The target is dephospho-CoA kinase from Morganellaceae.

Target sequence: MKPIFRLGLTGAQGSGKSTLAKTFSEQIGIRYFDANVRGILKRNGFDCRSEMTLKQYFNMQETVVHELYSSYPDESFITDRTPIDVMAFTLAYVPPTIVEGSEDGKSIEFSLLDILTESRLAVTQHFSHIILVHGGFKVDEEDMKRKDRASMHLGYRMKLESLIEGELGRFSNFSSTKGVEFRMIPRDMTGLQRRVNSLIGVYARYIDSFNYETSTAH

Starting binder sequence: SFAEIRDRKYPSAAHLLADLIREMKKHYDNGIPFSEEDQEAILDIFGMAEDLLAKEGEEIGDPNDEWLLHLIDVLQYLIDFHYEYVENQ

The two are predicted to dock like this:
């Protein structure tokens, strides 16, 4: 029996996780799974360039939860769009001015809890490993000029990274996440091949632990 | 329905609570009040979730999933708040 290695890279925008995932896939031969979130949104009639009400945003996130989480492969893969990222973006969208008991507050309460709970289930259902890729502070000029994505401002990226770290801390401490290994690539590890080598090390240790267990089960 | 959830067998507390939340959301979104029968079933479901959490903790040597326990408390609070609001409309 071959071990199934299902790796999710999580991290704020601009962390380089897409390039890292693709390069690892090319070097190790494990499938790169493209989440195609933009395609999901497009075929469901969502336009991220349009203004959204809070309820519309949460309906969009529920669609992502439904379609993305059912699309993760049953075989070994690496991806750069995880349920942790969905949780973090969803939490970050809750405005600091929202009022308890207001129409906006009430309209999203169960949606928020549903998204968070489904995301936790999806981590345990579809992944063996989740690795946080810590972002650098610099963003190139082209990325800073793009209008079709979340803010590239340092403060917003730091907020998202903090939310991701918070969710990972909660996962690693709970029984519902049994069987999923959580790791991080430190901020000072900036070279692509060095980062890829770090992931290869995680993969190699996983394969070695499986081979040891199979050998000793006789 | 909540009675159907109560009667169903679940592989984990997280699966049970996900179904419960979805059913509560359906009621809220459609303006359907939680009947006395619904409230009774929901309380039974909370007990089932706590029992599943205890069993899961024994199996892995970790007695508490504090996030899921906190989620049950939050759901209790939201039901109490929304029951009062809906009942007074």
């Amino acid at each position: 029996m071959k071990p199934i290695f299902r790796l999710g890279l999580t991290g704020a925008q601009g962390s380089g996780k897409s390039t890292l995932a693709k390069t690892f896939s090319e070097q190790i031969g494990i499938r790169y799974f493209d989440a195609n979130v933009r395609g999901i949104l497009k075929r469901n009639g969502f336009d991220c360039r349009s203004e959204m009400t809070l309820k519309q945003y949460f309906n969009m996130q529920e669609t992502v939860v439904h379609e993305l989480y059912s699309s993760y492969p049953d075989e070994s893969f690496i991806t750069d769009r995880t349920p942790i990222d969905v949780m973090a973006f969803t939490l970050a969208y809750v405005p600091p001015t929202i009022v308890e008991g207001s129409e906006d507050g009430k309209s999203i309460e169960f949606s928020l809890l549903d998204i968070l709970t489904e995301s936790r289930l999806a981590v345990t259902q579809h992944f063996s490993h989740i690795i946080l890729v810590h972002g650098g502070f610099k963003v190139d000029e082209e990325d800073m000029k793009r209008k079709d994505r979340a803010s590239m401002h340092l403060g917003y990226r730091m907020k998202l990274e903090s939310l991701i770290e918070g969710e990972l801390g909660r996962f690693s401490n709970f029984s519902s996440t049994k069987g999923v290994e959580f790791r991080m690539i430190p901020r000072d590890m900036t070279g692509l091949q060095r980062r890829v080598n770090s992931l290869i090390g995680v993969y190699a240790r996983y394969i070695d632990s499986f081979n040891y267990e199979t050998s000793t089960a006789h | 329905s909540f009675a159907e959830i109560r009667d169903r067998k679940y592989p984990s507390a997280a699966h049970l609570l996900a179904d419960l939340i979805r059913e509560m959301k359906k009621h809220y979104d459609n303006g359907i009040p939680f009947s006395e029968e619904d409230q009774e079933a929901i309380l039974d479901i909370f007990g089932m979730a706590e029992d599943l959490l205890a069993k899961e903790g024994e199996e892995i040597g970790d007695p508490n999933d504090e996030w899921l326990l906190h989620l049950i408390d939050v759901l209790q609070y939201l039901i109490d708040f929304h029951y009062e609001y809906v009942e007074n409309q």

All structures and binding changes described here are computed predictions, not laboratory measurements.

## Variant 1: K25R/D65H

The binder's K25, on helix 2, forms a salt bridge with target E62 and lies against target F110 and S111. Its loop residue D65 touches target F174. In a word, the prediction for K25R/D65H is worse, and by a wide margin. The variant cannot be placed reliably on the target, so its contacts are unknown. Arginine keeps the charge but has a broader tip that may fit poorly here, though D65H could equally be responsible.

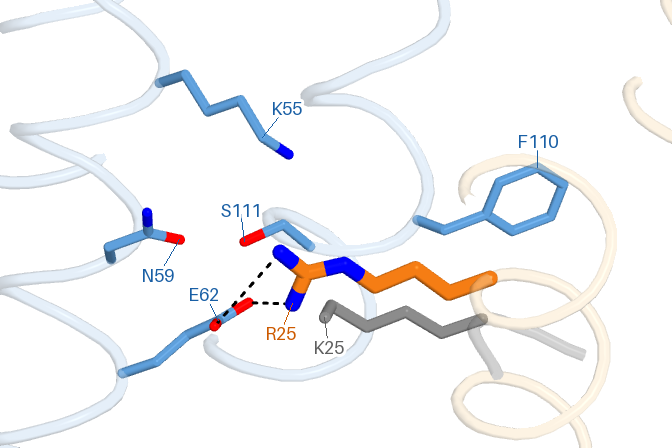
K25R near target E62, F110 and S111, with the old side chain in gray, the new one in orange and target residues in blue. The close-ups each come from a single predicted structure, whose polar contacts are dashed; the discussion ignores those that don't recur across predictions.

## Variant 2: E66I/Y77E

On binder helix 4, E66 only brushes target F174, and Y77 only brushes target E100. The modelled grip of the E66I/Y77E variant loosens, and no dependable pose emerges. A glutamate near target E100 could be repelled, but the two swaps cannot be judged separately.

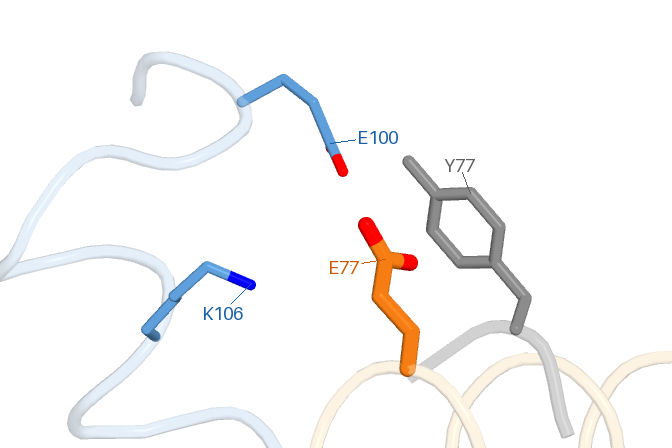
Y77E with target E100 and K106.

## Variant 3: L71T

The binder's L71, on helix 4, rests against target L113. With L71T, the binder is predicted to end up binding worse. T71 keeps no consistent contact, while binder L75 picks up target F110 and L113. The shorter, more polar threonine probably gives up hydrophobic contact that this rearrangement does not replace.

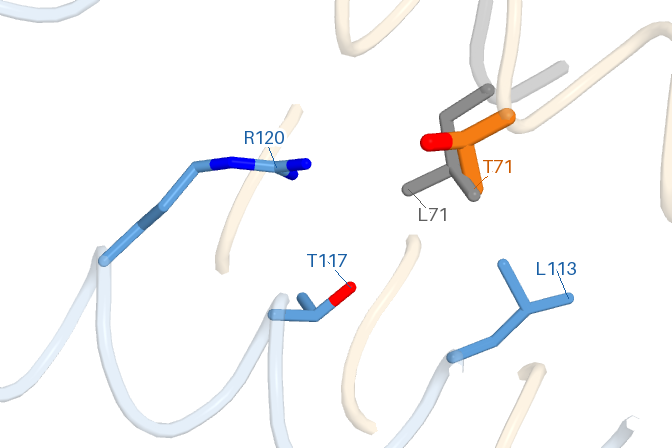
L71T with target L113, T117 and R120.

## Variant 4: A14G/K25I

Both swaps fall on binder helix 2, where A14 touches target L121 and K25 pairs with target E62. A first look at A14G/K25I suggests it badly hurts predicted binding. The binder's placement becomes uncertain. Isoleucine cannot form the salt bridge, while glycine removes a methyl group and tends to destabilize helices, so either could contribute.

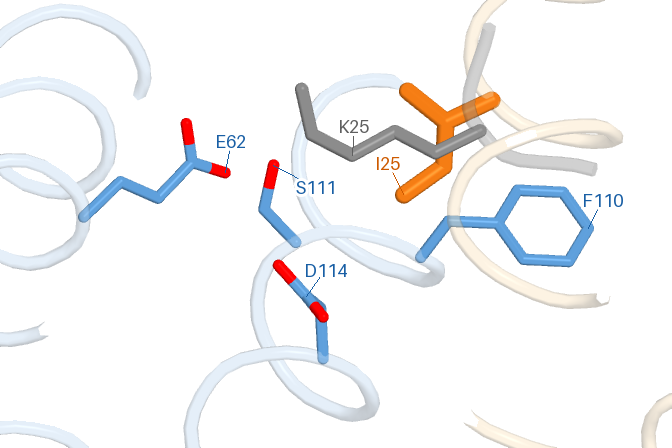
K25I overlaid on the parent's pose, with target E62, F110, S111 and D114.

## Variant 5: K25E/E66A

This variant reverses the charge of binder K25, the partner of target E62, and trims binder E66, which grazes target F174. Introducing K25E/E66A sharply lowers the predicted affinity. There is no trustworthy pose to inspect. An acid facing target E62 would plausibly turn attraction into repulsion, although E66A may add to the loss.

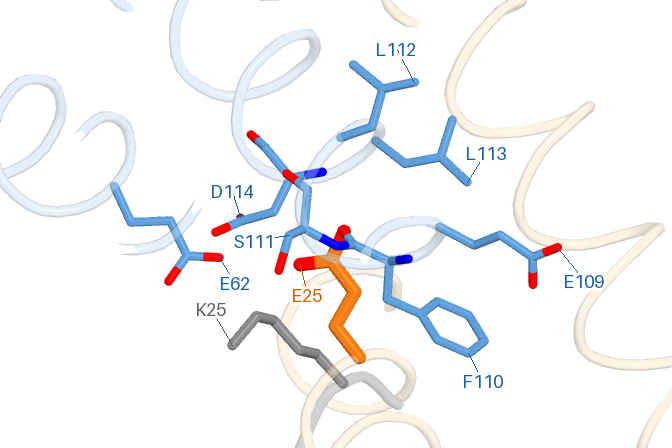
K25E overlaid on the parent's pose, with target residues including E62, F110, S111 and D114.

## Variant 6: Y28L/E59G

The binder's Y28, on helix 2, hydrogen-bonds to the backbone of target K106 and leans on K106 and F110. Binder E59, on helix 3, just reaches target K178. The one-word summary of Y28L/E59G is worse, as computed, and the model finds no convincing placement. Leucine lacks tyrosine's ring and hydroxyl, which may matter, but the glycine could also weaken helix 3.

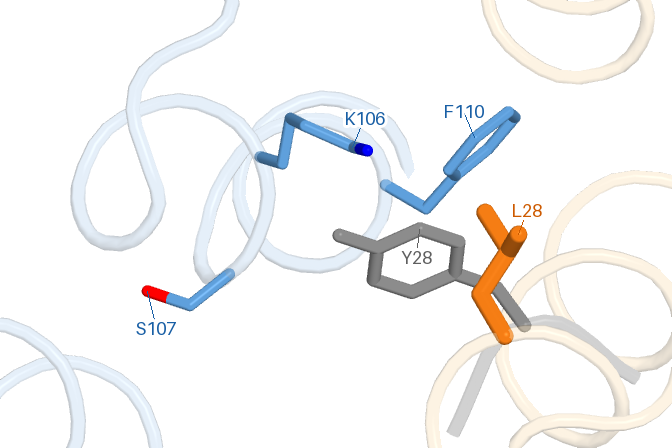
Y28L with target K106, S107 and F110.

## Variant 7: A18L/H70W

The binder's A18, on helix 2, makes only glancing contact with target T117, E118 and L121. Its H70, on helix 4, has no consistent partner. The predicted grip of the A18L/H70W variant tightens, and it becomes the parent sequence.

L18 sits against target D114, T117 and E118, while W70 still has no regular contact. Binder R22 gains contact with target D114 and binder D65 forms a salt bridge with target R120, though binder I21 loses target T117. Leucine plausibly fills space that alanine left open along the target helix, but neither swap is tested alone.

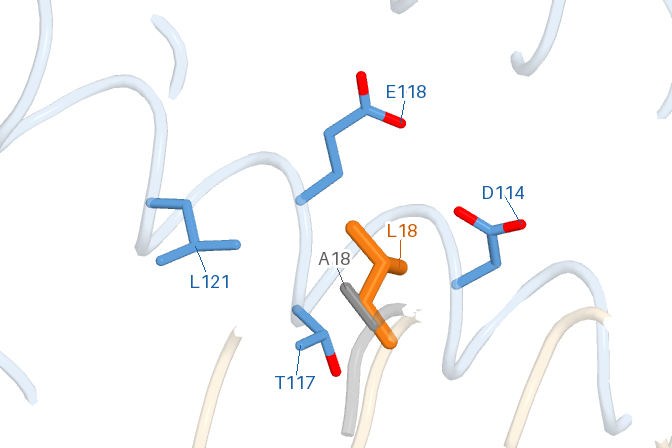
A18L with target D114, T117, E118 and L121.

## Variant 8: H15M/L78E

The binder's H15, on helix 2, touches target L121, and its L78, on helix 4, lies against target E109 and F110. As for H15M/L78E, the expected result is weaker binding than the new parent's.

M15 keeps the contact with target L121. E78 still touches target F110 and forms a salt bridge with target K106, but sits close to the like charge of target E109. Binder K25 loses its bridge to target E62, and binder Y77 leaves target E100. The new ion pair may not repay the cost of a charge beside an aromatic ring and another acid, though H15M could share the blame.

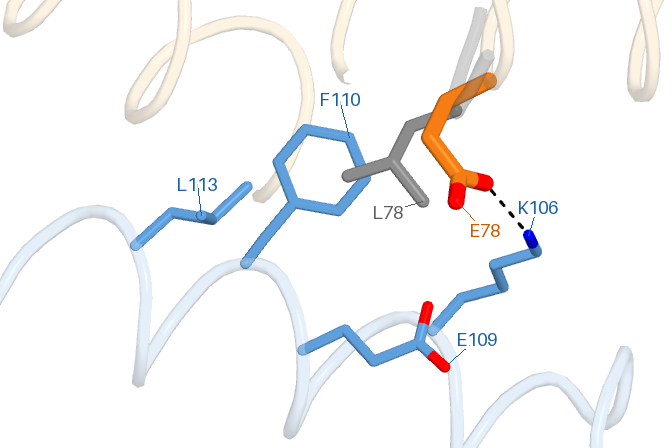
L78E with target K106, E109, F110 and L113.

## Variant 9: L75F

The binder's L75, on helix 4, only skims target L113. At first pass, L75F appears to help predicted binding greatly, and this variant becomes the parent sequence.

F75 itself has no persistent contact with the target, but the pose shifts. Binder I21 gains target F110, while binder Y28 leaves F110 to touch target E103 and hydrogen-bond to its backbone. Binder H15 loses target L121, and the bridge from binder D65 to target R120 disappears. Direct contacts at position 75 do not explain the gain. The larger ring may alter the binder's internal packing and so reseat its helices.

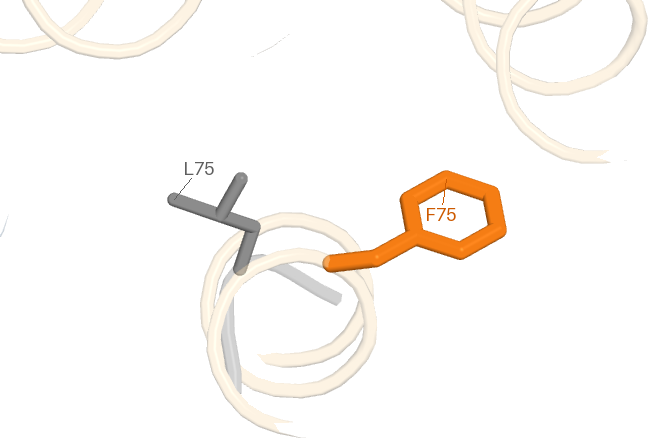
L75F with the previous binder overlaid on the new pose, where no target residue is near enough to be drawn.

## Variant 10: D65Y/F81I

In the current parent sequence, loop residue D65 hydrogen-bonds to both the side chain and backbone of target S175. Binder F81, on helix 4, rests on target K106 and F110. Introducing D65Y/F81I lowers the computed affinity steeply.

I81 keeps the same partners. Y65 instead lies against target N173 and F174, bonding to the F174 backbone. Binder E66 loses its backbone hydrogen bond with target N173 and its contact with F174, and touches target R170. Binder D29 loses a salt bridge with target K55, while binder H15 and Y28 return to target L121 and F110, respectively. The bulky tyrosine may displace the binder's loop, but F81I's share is unknown.

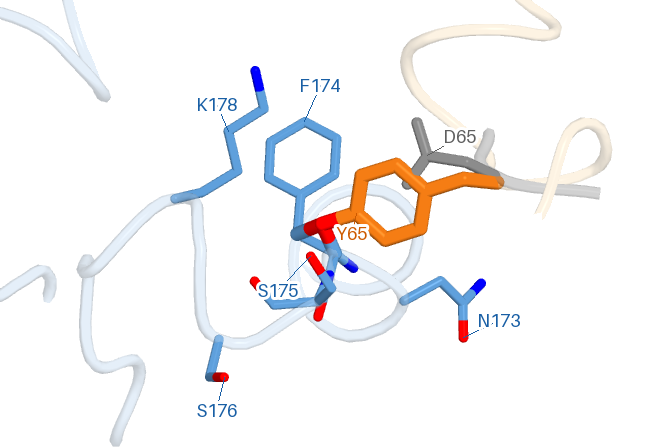
D65Y with target N173, F174, S175, S176 and K178.

## Variant 11: I21V

The binder's I21, on helix 2, nestles against target F110, L113 and D114. Summed up briefly, I21V is predicted to be much worse. Valine touches the same residues, so the list of partners does not explain the drop. Binder H15 again meets target L121, and binder Y28 meets target F110. Losing a single carbon may leave this hydrophobic patch underfilled and let the binder slip partway toward its earlier pose.

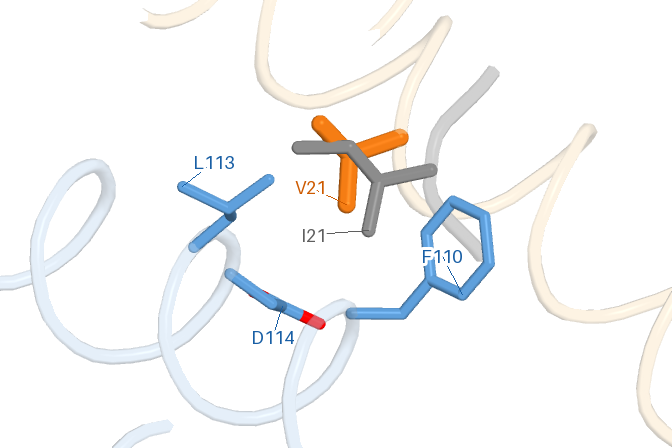
I21V with target F110, L113 and D114.

## Variant 12: Y28F/I60N

The binder's Y28 now hydrogen-bonds to the backbone of target E103 and touches E103, K106 and S107. Binder I60, on helix 3, grazes target S175. The modelled hold of Y28F/I60N on the target loosens greatly.

F28 trades those contacts for target F110, N60 has no stable partner, and binder H15 returns to target L121. Both leucine and phenylalanine at position 28 lack the hydroxyl, which suggests that it anchors this end of helix 2. Each came with a second swap, however, so that remains an inference.

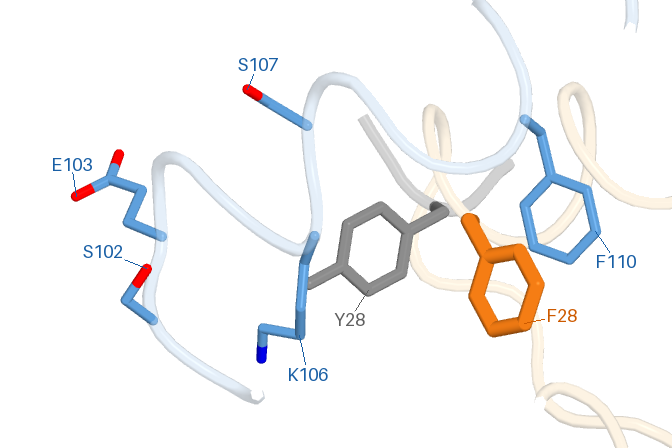
Y28F with target S102, E103, K106, S107 and F110.

## Variant 13: V74W/Y77R

On binder helix 4, V74 lightly touches target L113 and T117. Binder Y77 hydrogen-bonds to target E109 and lies across E109, F110 and L113. With V74W/Y77R, the binder is expected to bind far worse.

W74 contacts target E109 and L113, and R77 forms salt bridges with target E100 and E109. Meanwhile, binder Y28 loses target E103, binder D29 loses its bridge to target K55, and binder H15 regains target L121. Exposed ion pairs may be a poor substitute for tyrosine's cover of the hydrophobic patch, or the tryptophan may push the binder out of position.

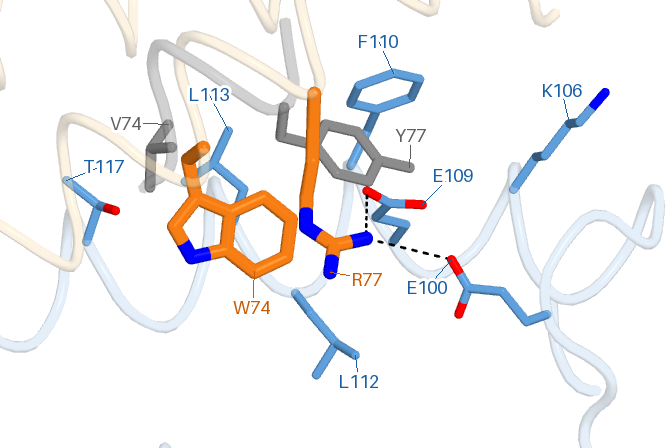
V74W/Y77R with target residues including E100, E109, F110 and L113.

## Variant 14: W67L/V74S

The binder's W67, on helix 4, spans target T117, R120, L121 and F174, while its V74 is at the edge of target L113 and T117. A quick reading of W67L/V74S is that it severely hurts modelled binding. No reliable complex is predicted. Leucine probably cannot cover the surface that tryptophan does, and serine removes further hydrophobic bulk, but the effects cannot be separated.

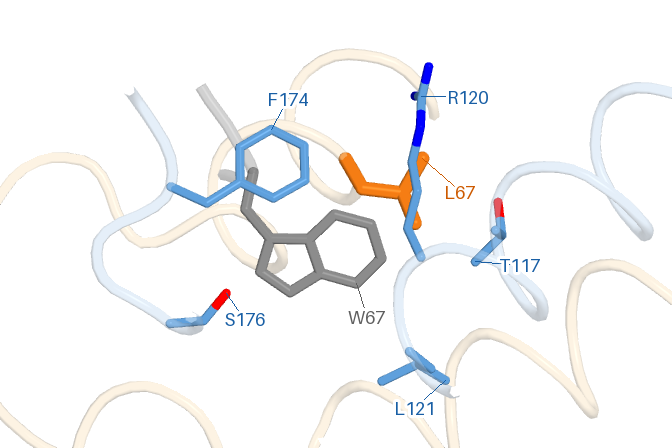
W67L overlaid on the parent's pose, with target T117, R120, L121, F174 and S176.

## Variant 15: K25R/E66D

The binder's K25 still pairs with target E62 and touches target F110 and S111. Binder E66 lies against target N173 and F174, sharing a backbone hydrogen bond with N173. Introducing K25R/E66D greatly reduces the predicted affinity, and the pose is left unresolved. Both swaps preserve charge, so side-chain length or shape may matter, and aspartate is also less suited to a helix. Every variant that replaces K25 fares far worse, although none changes it alone.

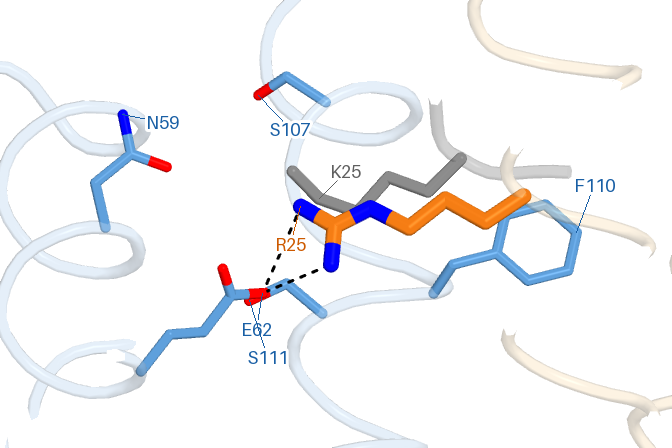
K25R with target N59, E62, S107, F110 and S111.

## The final design

The best design is variant 9, which carries A18L/H70W/L75F. It is predicted to bind far better than the starting binder, with a confidently modelled interface.

Final binder sequence: SFAEIRDRKYPSAAHLLLDLIREMKKHYDNGIPFSEEDQEAILDIFGMAEDLLAKEGEEIGDPNDEWLLWLIDVFQYLIDFHYEYVENQ

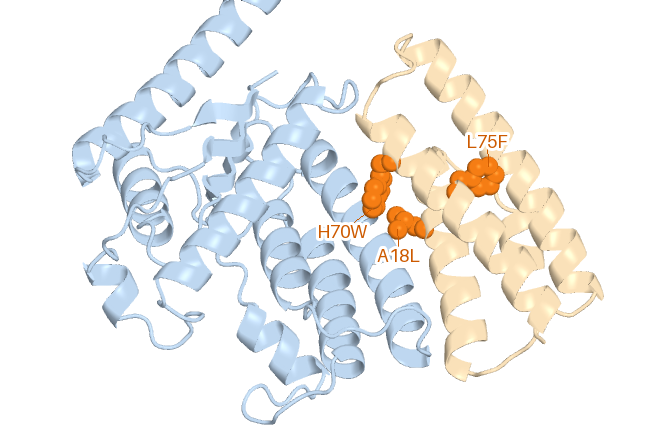
The final complex, with the target in pale blue, the binder in pale orange and side chains that differ from the start as orange spheres.

## What this target wants

The predictions favor hydrophobic cover of the target helix bearing F110, L113, T117 and L121. On binder helix 2, that means leucine at 18, methionine at 24 and isoleucine at 21, where even valine is costly. On helix 4, Y77, L78 and F81 gather around target F110, and W67 reaches target L121 and F174. In the final model, binder W70 also touches target L113, L116 and R120 and hydrogen-bonds to T117. Phenylalanine at binder position 75 is favored, apparently indirectly. The evidence is clearest for I21, L71 and F75, the positions changed singly.

Around this core, the models favor specific polar partners. Binder K25 pairs with target E62, binder R22 with target D114 and E118, and binder D29 with target K55. Binder Y28 bonds to the backbone of target E103, while binder D65 and E66 hold the target's N173–S175 segment.

The predictions argue against shrinking the hydrophobic residues, placing charges at binder positions 77 or 78, removing the Y28 hydroxyl, or replacing K25, even with arginine. Most of these cautions rest on paired swaps. A new salt bridge or an extra contact is not enough to improve predicted binding here, so each swap is best judged by what happens across the whole interface.